# Reading a Binder Against a Cold-Shock-Type Domain, Mutation by Mutation

The target is a bacterial CSD domain-containing protein, and the binder is a 92-residue minibinder.

Target sequence: MQRQKGVVSYFNERKGFGFLRDQEGRDVFVHFAEIQREGFQTLAPGEDVLFDYAEEGQGLRAVNVEVPQARPSLRRP

Starting binder sequence: SRPDLRRARRMIRILRKVLAEKEENRGAVEEAYREIEEVVNTNIKNELLKAAVDASYESAEMYLNGEIDWEAALRRFRARLSVFEALEVKMQ

Nothing here was measured at the bench: the structures and the binding effects are all computational predictions.

## E58A

The first mutant replaces Glu58, on helix 3 of the binder, with alanine. In the starting design, Glu58 hydrogen-bonds to target Tyr10 and Asn12 and also lies against Phe17. E58A in the binder is predicted to weaken binding to the target, so the starting design stays the best so far. The model gives no trustworthy placement for Ala58. A likely reason is that alanine has no polar group with which to replace those hydrogen bonds.

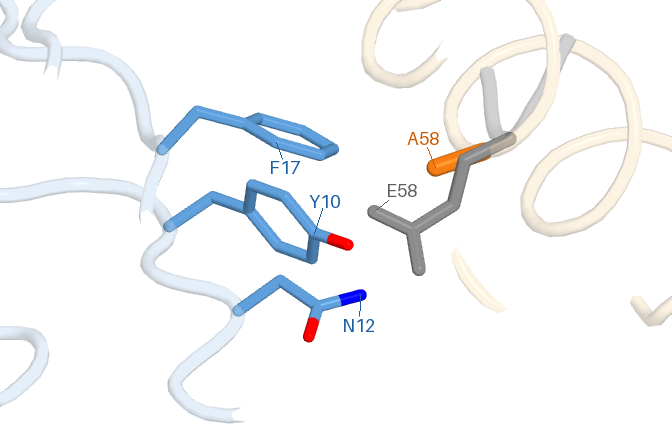
Close-up of E58A, with the old side chain in gray, the new one in orange and target residues Tyr10, Asn12 and Phe17 in blue. Here and below, any dashes link polar atoms that lie close in one sampled model; the text goes by what most predictions agree on, which may be fewer bonds.

## A51I

Ala51 is also on helix 3, where its small side chain rests on target Phe29. This mutant puts isoleucine there. Binding-wise, the A51I variant is predicted to be impaired, and it is not carried forward. The interface around Ile51 is not modelled with confidence. Isoleucine is greasy enough for a phenylalanine neighbor, so the trouble is more probably its size.

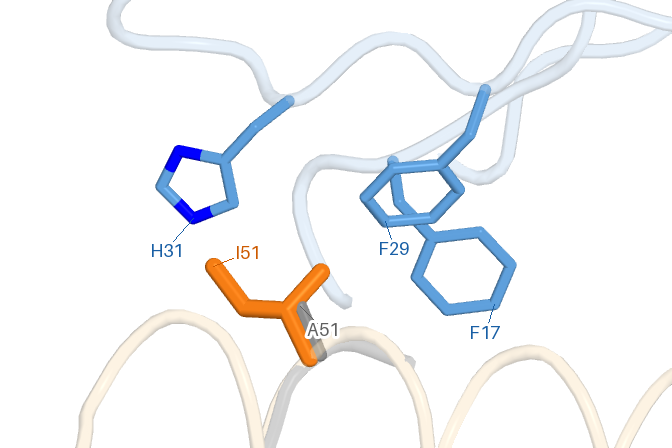
Close-up of A51I, laid onto the earlier design's pose, with target residues Phe17, Phe29 and His31.

## A52Y

Next door on helix 3, Ala52 makes only slight contact with target Phe29. Here it becomes tyrosine, a far larger aromatic residue. The A52Y substitution is predicted to reduce affinity for the target, and the starting design remains the best so far. No reliable pose emerges for Tyr52. Aromatic side chains often suit a phenylalanine, but this one may simply be too bulky for a position so close to the target.

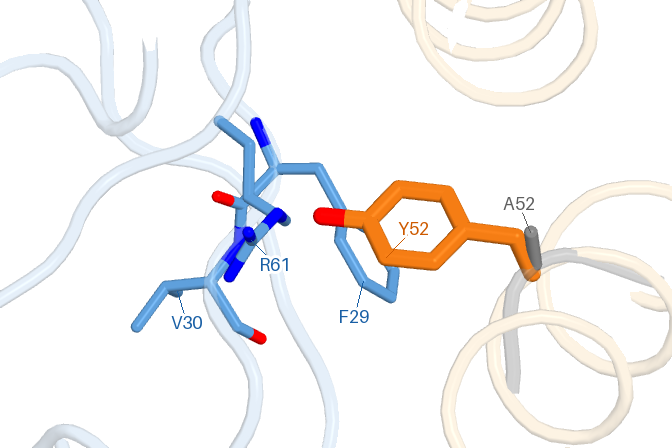
Close-up of A52Y, laid onto the earlier design's pose, with target residues Phe29, Val30 and Arg61.

## A51K, A52L and E58R

This mutant carries three mutations on helix 3. Ala51, which rests on target Phe29, becomes lysine; Ala52, which just grazes Phe29, becomes leucine; and Glu58, the hydrogen-bonding partner of Tyr10 and Asn12, becomes arginine. Scoring the trio suggests poorer predicted binding to the target, and it is set aside. None of the three new side chains has a dependable modelled position. Exchanging the acid at 58 for a base probably hurts, but the mutations come together, so their shares cannot be separated.

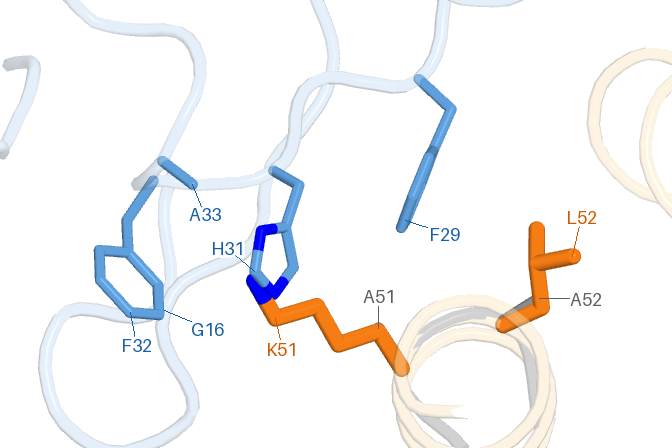
Close-up of A51K and A52L, laid onto the earlier design's pose, with target residues Gly16, Phe29, His31, Phe32 and Ala33.

## V83L

Val83 sits on helix 4, the binder's other main contact helix, and lightly touches target Phe29, Leu60 and Arg61. Leucine is only slightly larger and equally nonpolar. Where V83L is made, this binder's predicted affinity slips, and valine is kept. The model is unsure how the mutant sits. Since the polarity is unchanged, the difference in size or shape is the likeliest cause.

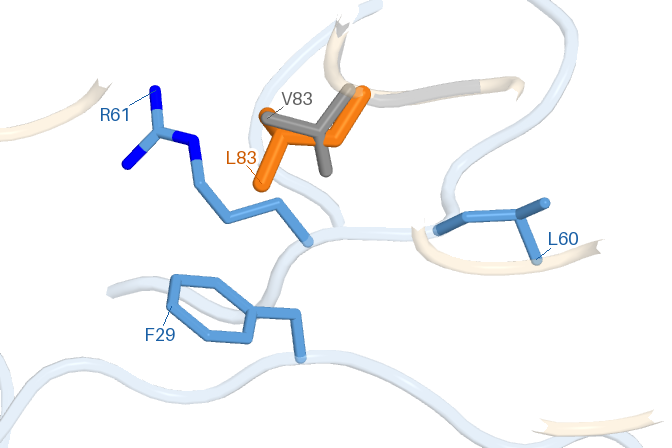
Close-up of V83L, laid onto the earlier design's pose, with target residues Phe29, Leu60 and Arg61.

## D54N, A72L and S82G

Three positions change at once. Asp54 on helix 3 lies against target Lys15 and becomes asparagine. On helix 4, Ala72, which brushes Asp27, becomes leucine, and Ser82, which rests on Leu60, becomes glycine. Together, D54N, A72L and S82G in the binder are predicted to weaken binding to the target, so the starting design still leads. No convincing pose is found for the new residues. Losing a negative charge beside Lys15 may contribute, though nothing here isolates it.

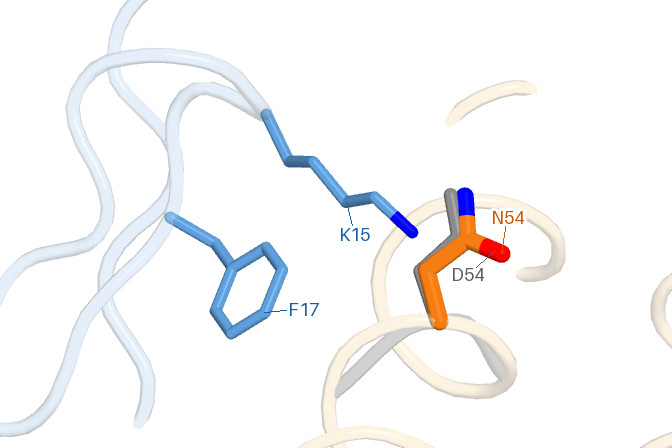
Close-up of D54N, laid onto the earlier design's pose, with target residues Lys15 and Phe17.

## R76G, R80Q and K90D

All three mutations fall on helix 4. Arg76, which lies across target Tyr10 and Phe19, becomes glycine. Arg80, which covers Phe19 and Phe29, becomes glutamine. Lys90, which forms a salt bridge with Glu55, becomes aspartate. Binding-wise, the triple variant is predicted to be greatly improved, and it becomes the best design so far, with all three mutations carried forward.

The new contacts are mostly thinner. Gly76 only skims Phe19 and Asp27, Gln80 keeps Phe19 alone, and Asp90 has no lasting contact. Elsewhere, Ser82 gains a hydrogen bond to the backbone of Leu60. That one gain hardly accounts for so large an effect, and the contacts do not show which mutation is responsible.

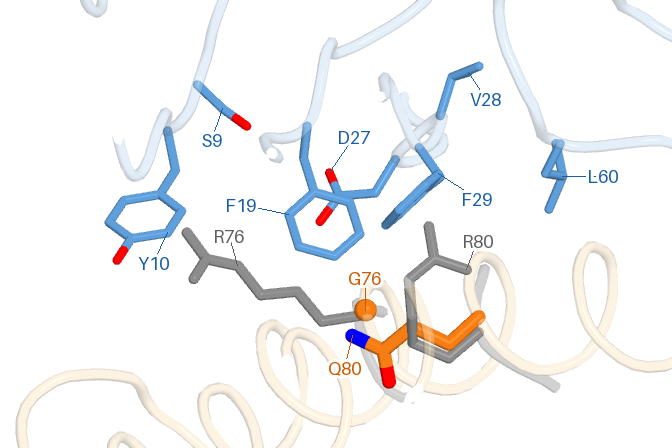
Close-up of R76G and R80Q, with target residues Ser9, Tyr10, Phe19, Asp27, Val28, Phe29 and Leu60.

## E47D, A51G and A55V

This mutant alters three helix 3 positions in the new best design. Glu47, which barely reaches target His31, becomes aspartate; Ala51, now resting on His31, becomes glycine; and Ala55, set against Phe17 and Phe29, becomes valine. The combined substitution is predicted to reduce affinity for the target severely, and none of it is kept. The modelled interface is no longer reliable. Glycine removes a small nonpolar contact while valine adds bulk, and either could matter; the trio cannot say which.

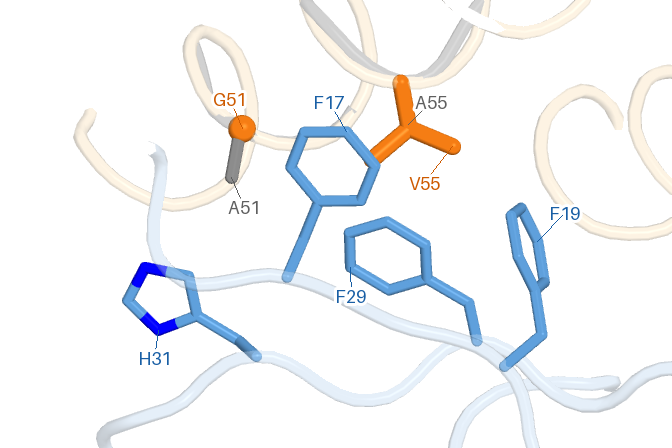
Close-up of A51G and A55V, laid onto the earlier design's pose, with target residues Phe17, Phe19, Phe29 and His31.

## E58D

Position 58 changes again, this time to aspartate, which keeps the negative charge on a shorter side chain. In the best design so far, Glu58 hydrogen-bonds to target Tyr10 and Asn12 and packs against Tyr10 and Phe17. Scoring E58D suggests much poorer predicted binding to the target, so glutamate stays. Asp58 keeps the hydrogen bond to Asn12 and the contact with Phe17, and gains a salt bridge with Lys15, but it loses Tyr10. The shorter acid probably cannot serve both polar partners at once.

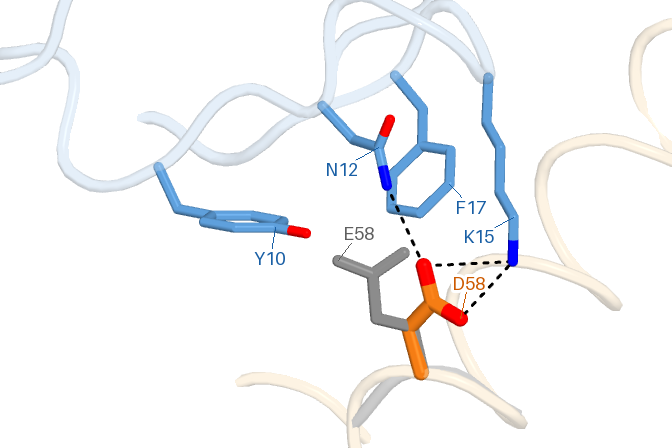
Close-up of E58D, with target residues Tyr10, Asn12, Lys15 and Phe17.

## A72K

Ala72 on helix 4 only brushes target Asp27. Lysine brings a long, positively charged side chain toward that acid. Where A72K is made, this binder's predicted affinity drops sharply, and alanine is retained. Yet Lys72 does form the salt bridge with Asp27 that its charge would lead one to expect. The contacts therefore leave the loss unexplained.

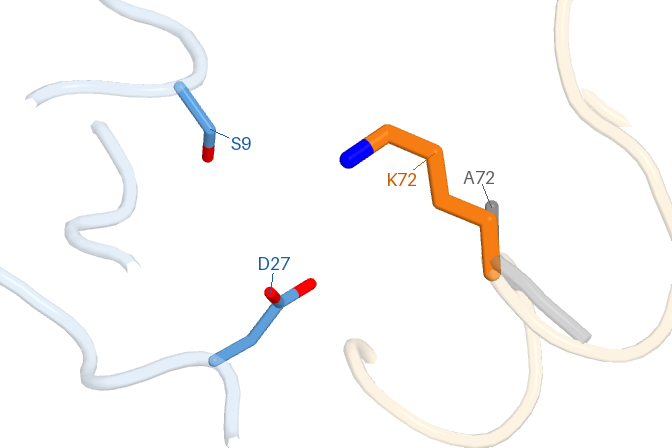
Close-up of A72K, with target residues Ser9 and Asp27.

## A79G, S82D and V83M

Three helix 4 residues change together. Ala79, which touches target Phe19 and Asp27, becomes glycine. Ser82, which packs on Leu60 and hydrogen-bonds to its backbone, becomes aspartate. Val83, lying against Phe29 and Arg61, becomes methionine. As a set, A79G, S82D and V83M in the binder are predicted to weaken binding to the target strongly, and the best design so far is unchanged. The new side chains have no well-defined placement. The set disturbs several snug contacts at once, which may be reason enough, but no single mutation can be blamed.

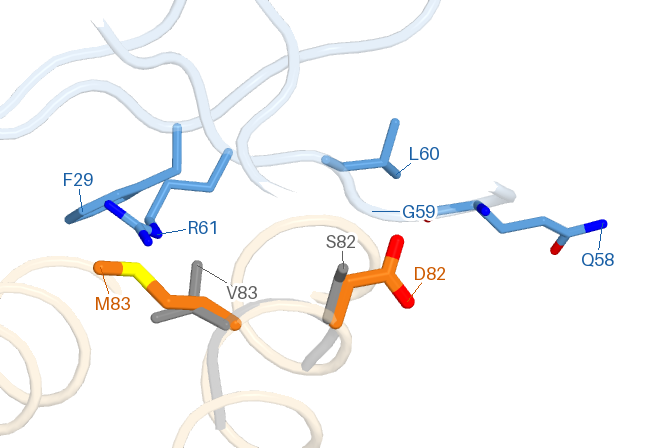
Close-up of S82D and V83M, laid onto the earlier design's pose, with target residues Phe29, Gln58, Gly59, Leu60 and Arg61.

## A55Y

Ala55, on helix 3, rests against target Phe17 and Phe29. This mutant tests tyrosine there by itself. Binding-wise, the A55Y variant is predicted to be badly impaired, so alanine remains. The modelling does not commit to a position for Tyr55. Although tyrosine could in principle stack with phenylalanines, its ring is probably too large for the space that alanine fills.

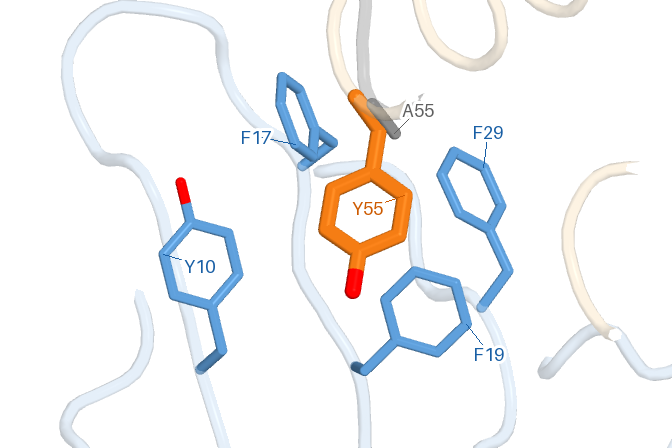
Close-up of A55Y, with target residues Tyr10, Phe17, Phe19 and Phe29.

## P3E

Pro3 lies on helix 1, with no steady contact to the target. Glutamate replaces it here. The P3E substitution is predicted to enhance affinity for the target, and the mutant becomes the best design so far. Glu3 has no steady target contact either, so the interface does not explain the gain. An effect on the binder's own helix is possible, since proline lacks the backbone hydrogen that helices use for bonding.

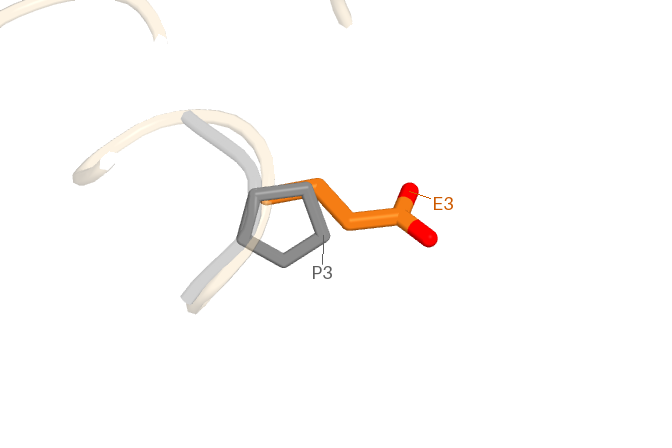
Close-up of P3E, where no target residue is close enough to be drawn.

## G76R

Position 76 on helix 4 is glycine in the best design so far, and it only skims target Phe19 and Asp27. This mutation puts arginine back, leaving Gln80, Asp90 and Glu3 in place. Scoring G76R suggests better predicted binding to the target, and the mutant takes over as the best design so far.

Arg76 now lies against Tyr10, Phe19 and Asp27 and forms a salt bridge with Asp27. Nearby, Asp54 gains Phe17, Ala55 gains Phe19 and Ser82 gains Gly59, while Leu48 loses Phe29 and Ala79 loses both Phe19 and Asp27. The likely benefit is a side chain that pairs its charge with an acid and also covers aromatic surface.

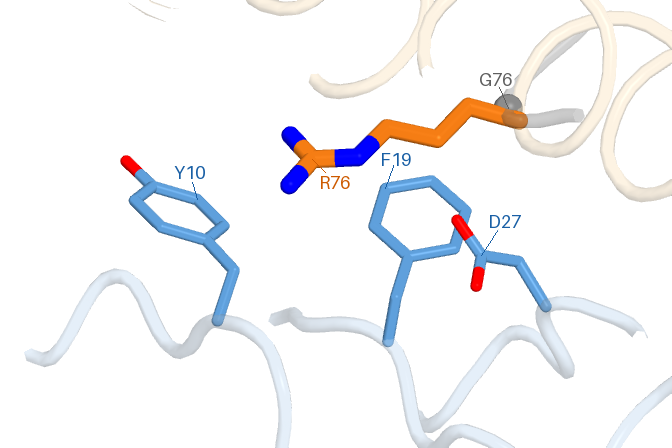
Close-up of G76R, with target residues Tyr10, Phe19 and Asp27.

## L48Y, E58T and R75F

This mutant spans both contact helices. On helix 3, Leu48, which packs on target Arg61, becomes tyrosine, and Glu58, with its hydrogen bonds to Tyr10 and Asn12, becomes threonine. On helix 4, Arg75 becomes phenylalanine; the arginine forms a salt bridge with Asp27 despite lying close to the like-charged Arg21. Where the three are made together, this binder's predicted affinity falls steeply, and none is carried forward. The mutant interface cannot be placed with confidence. Losing charged groups at 58 and 75 is a plausible cause, but the combination hides each contribution.

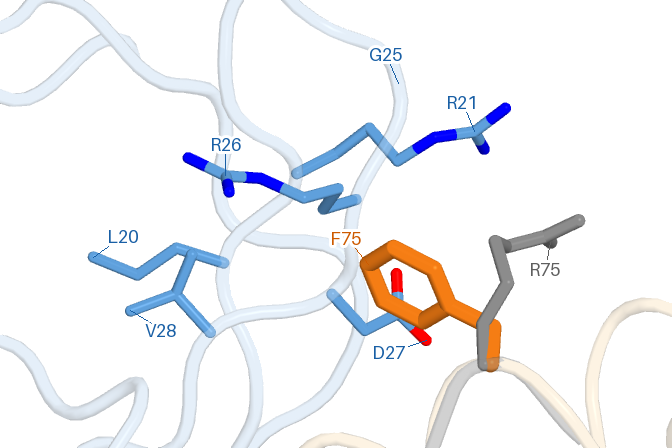
Close-up of R75F, laid onto the earlier design's pose, with target residues Leu20, Arg21, Gly25, Arg26, Asp27 and Val28.

## L48Y

Here the tyrosine at position 48 stands alone, in place of the leucine that packs on target Arg61. L48Y in the binder is predicted to weaken binding to the target greatly, even without the other two mutations, and leucine stays. On paper Tyr48 looks well connected: it packs on His31 and Arg61 and hydrogen-bonds to Glu34 and Arg61. The one listed loss is Ala86's contact with Gln58. These contacts do not account for the size of the drop.

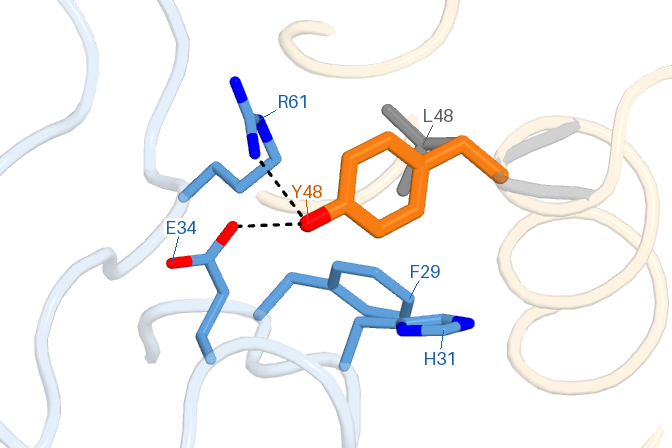
Close-up of L48Y, with target residues Phe29, His31, Glu34 and Arg61.

## The final design

The overall best is the G76R mutant. Relative to the start it carries P3E, R80Q and K90D, with arginine at 76 as in the original, and it is predicted to bind far better.

Final binder sequence: SREDLRRARRMIRILRKVLAEKEENRGAVEEAYREIEEVVNTNIKNELLKAAVDASYESAEMYLNGEIDWEAALRRFRAQLSVFEALEVDMQ

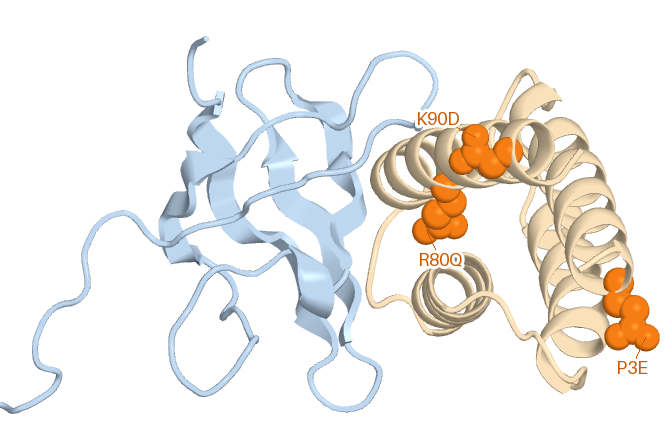
The whole final complex, with the target in pale blue, the binder in pale orange and the side chains that differ from the start as orange spheres.

## What this target wants from a binder

The target offers an aromatic patch, Tyr10, Phe17, Phe19 and Phe29, edged with charged and polar groups. The predictions favor two binder helices that meet it closely.

On helix 3, position 58 calls for glutamate: alanine and even aspartate fare worse alone, and arginine and threonine appear only in losing combinations. Positions 51, 52 and 55 favor alanine. Single changes to something larger are predicted to hurt at each, so aromatic neighbors are no invitation to add bulk. Leucine is preferred to tyrosine at 48, even though tyrosine gains hydrogen bonds.

On helix 4, arginine at 76 is favored over glycine once Gln80 and Asp90 are present, joining a charge for Asp27 to cover for Tyr10 and Phe19. Charge pairing alone is no guarantee, as lysine at 72 shows. Valine suits 83 better than leucine. Keeping Asp54, Arg75, Ala79 and Ser82 looks prudent, but their replacements were tested only in groups.

Gln80 and Asp90 belong to a strongly favored combination whose individual credit is unresolved, and Glu3 helps from outside the interface for reasons the contacts do not reveal. Overall, the predictions favor close-fitting small residues over the phenylalanines, a full-length acid near Tyr10 and Asn12, and caution toward any mutation justified only by an extra contact.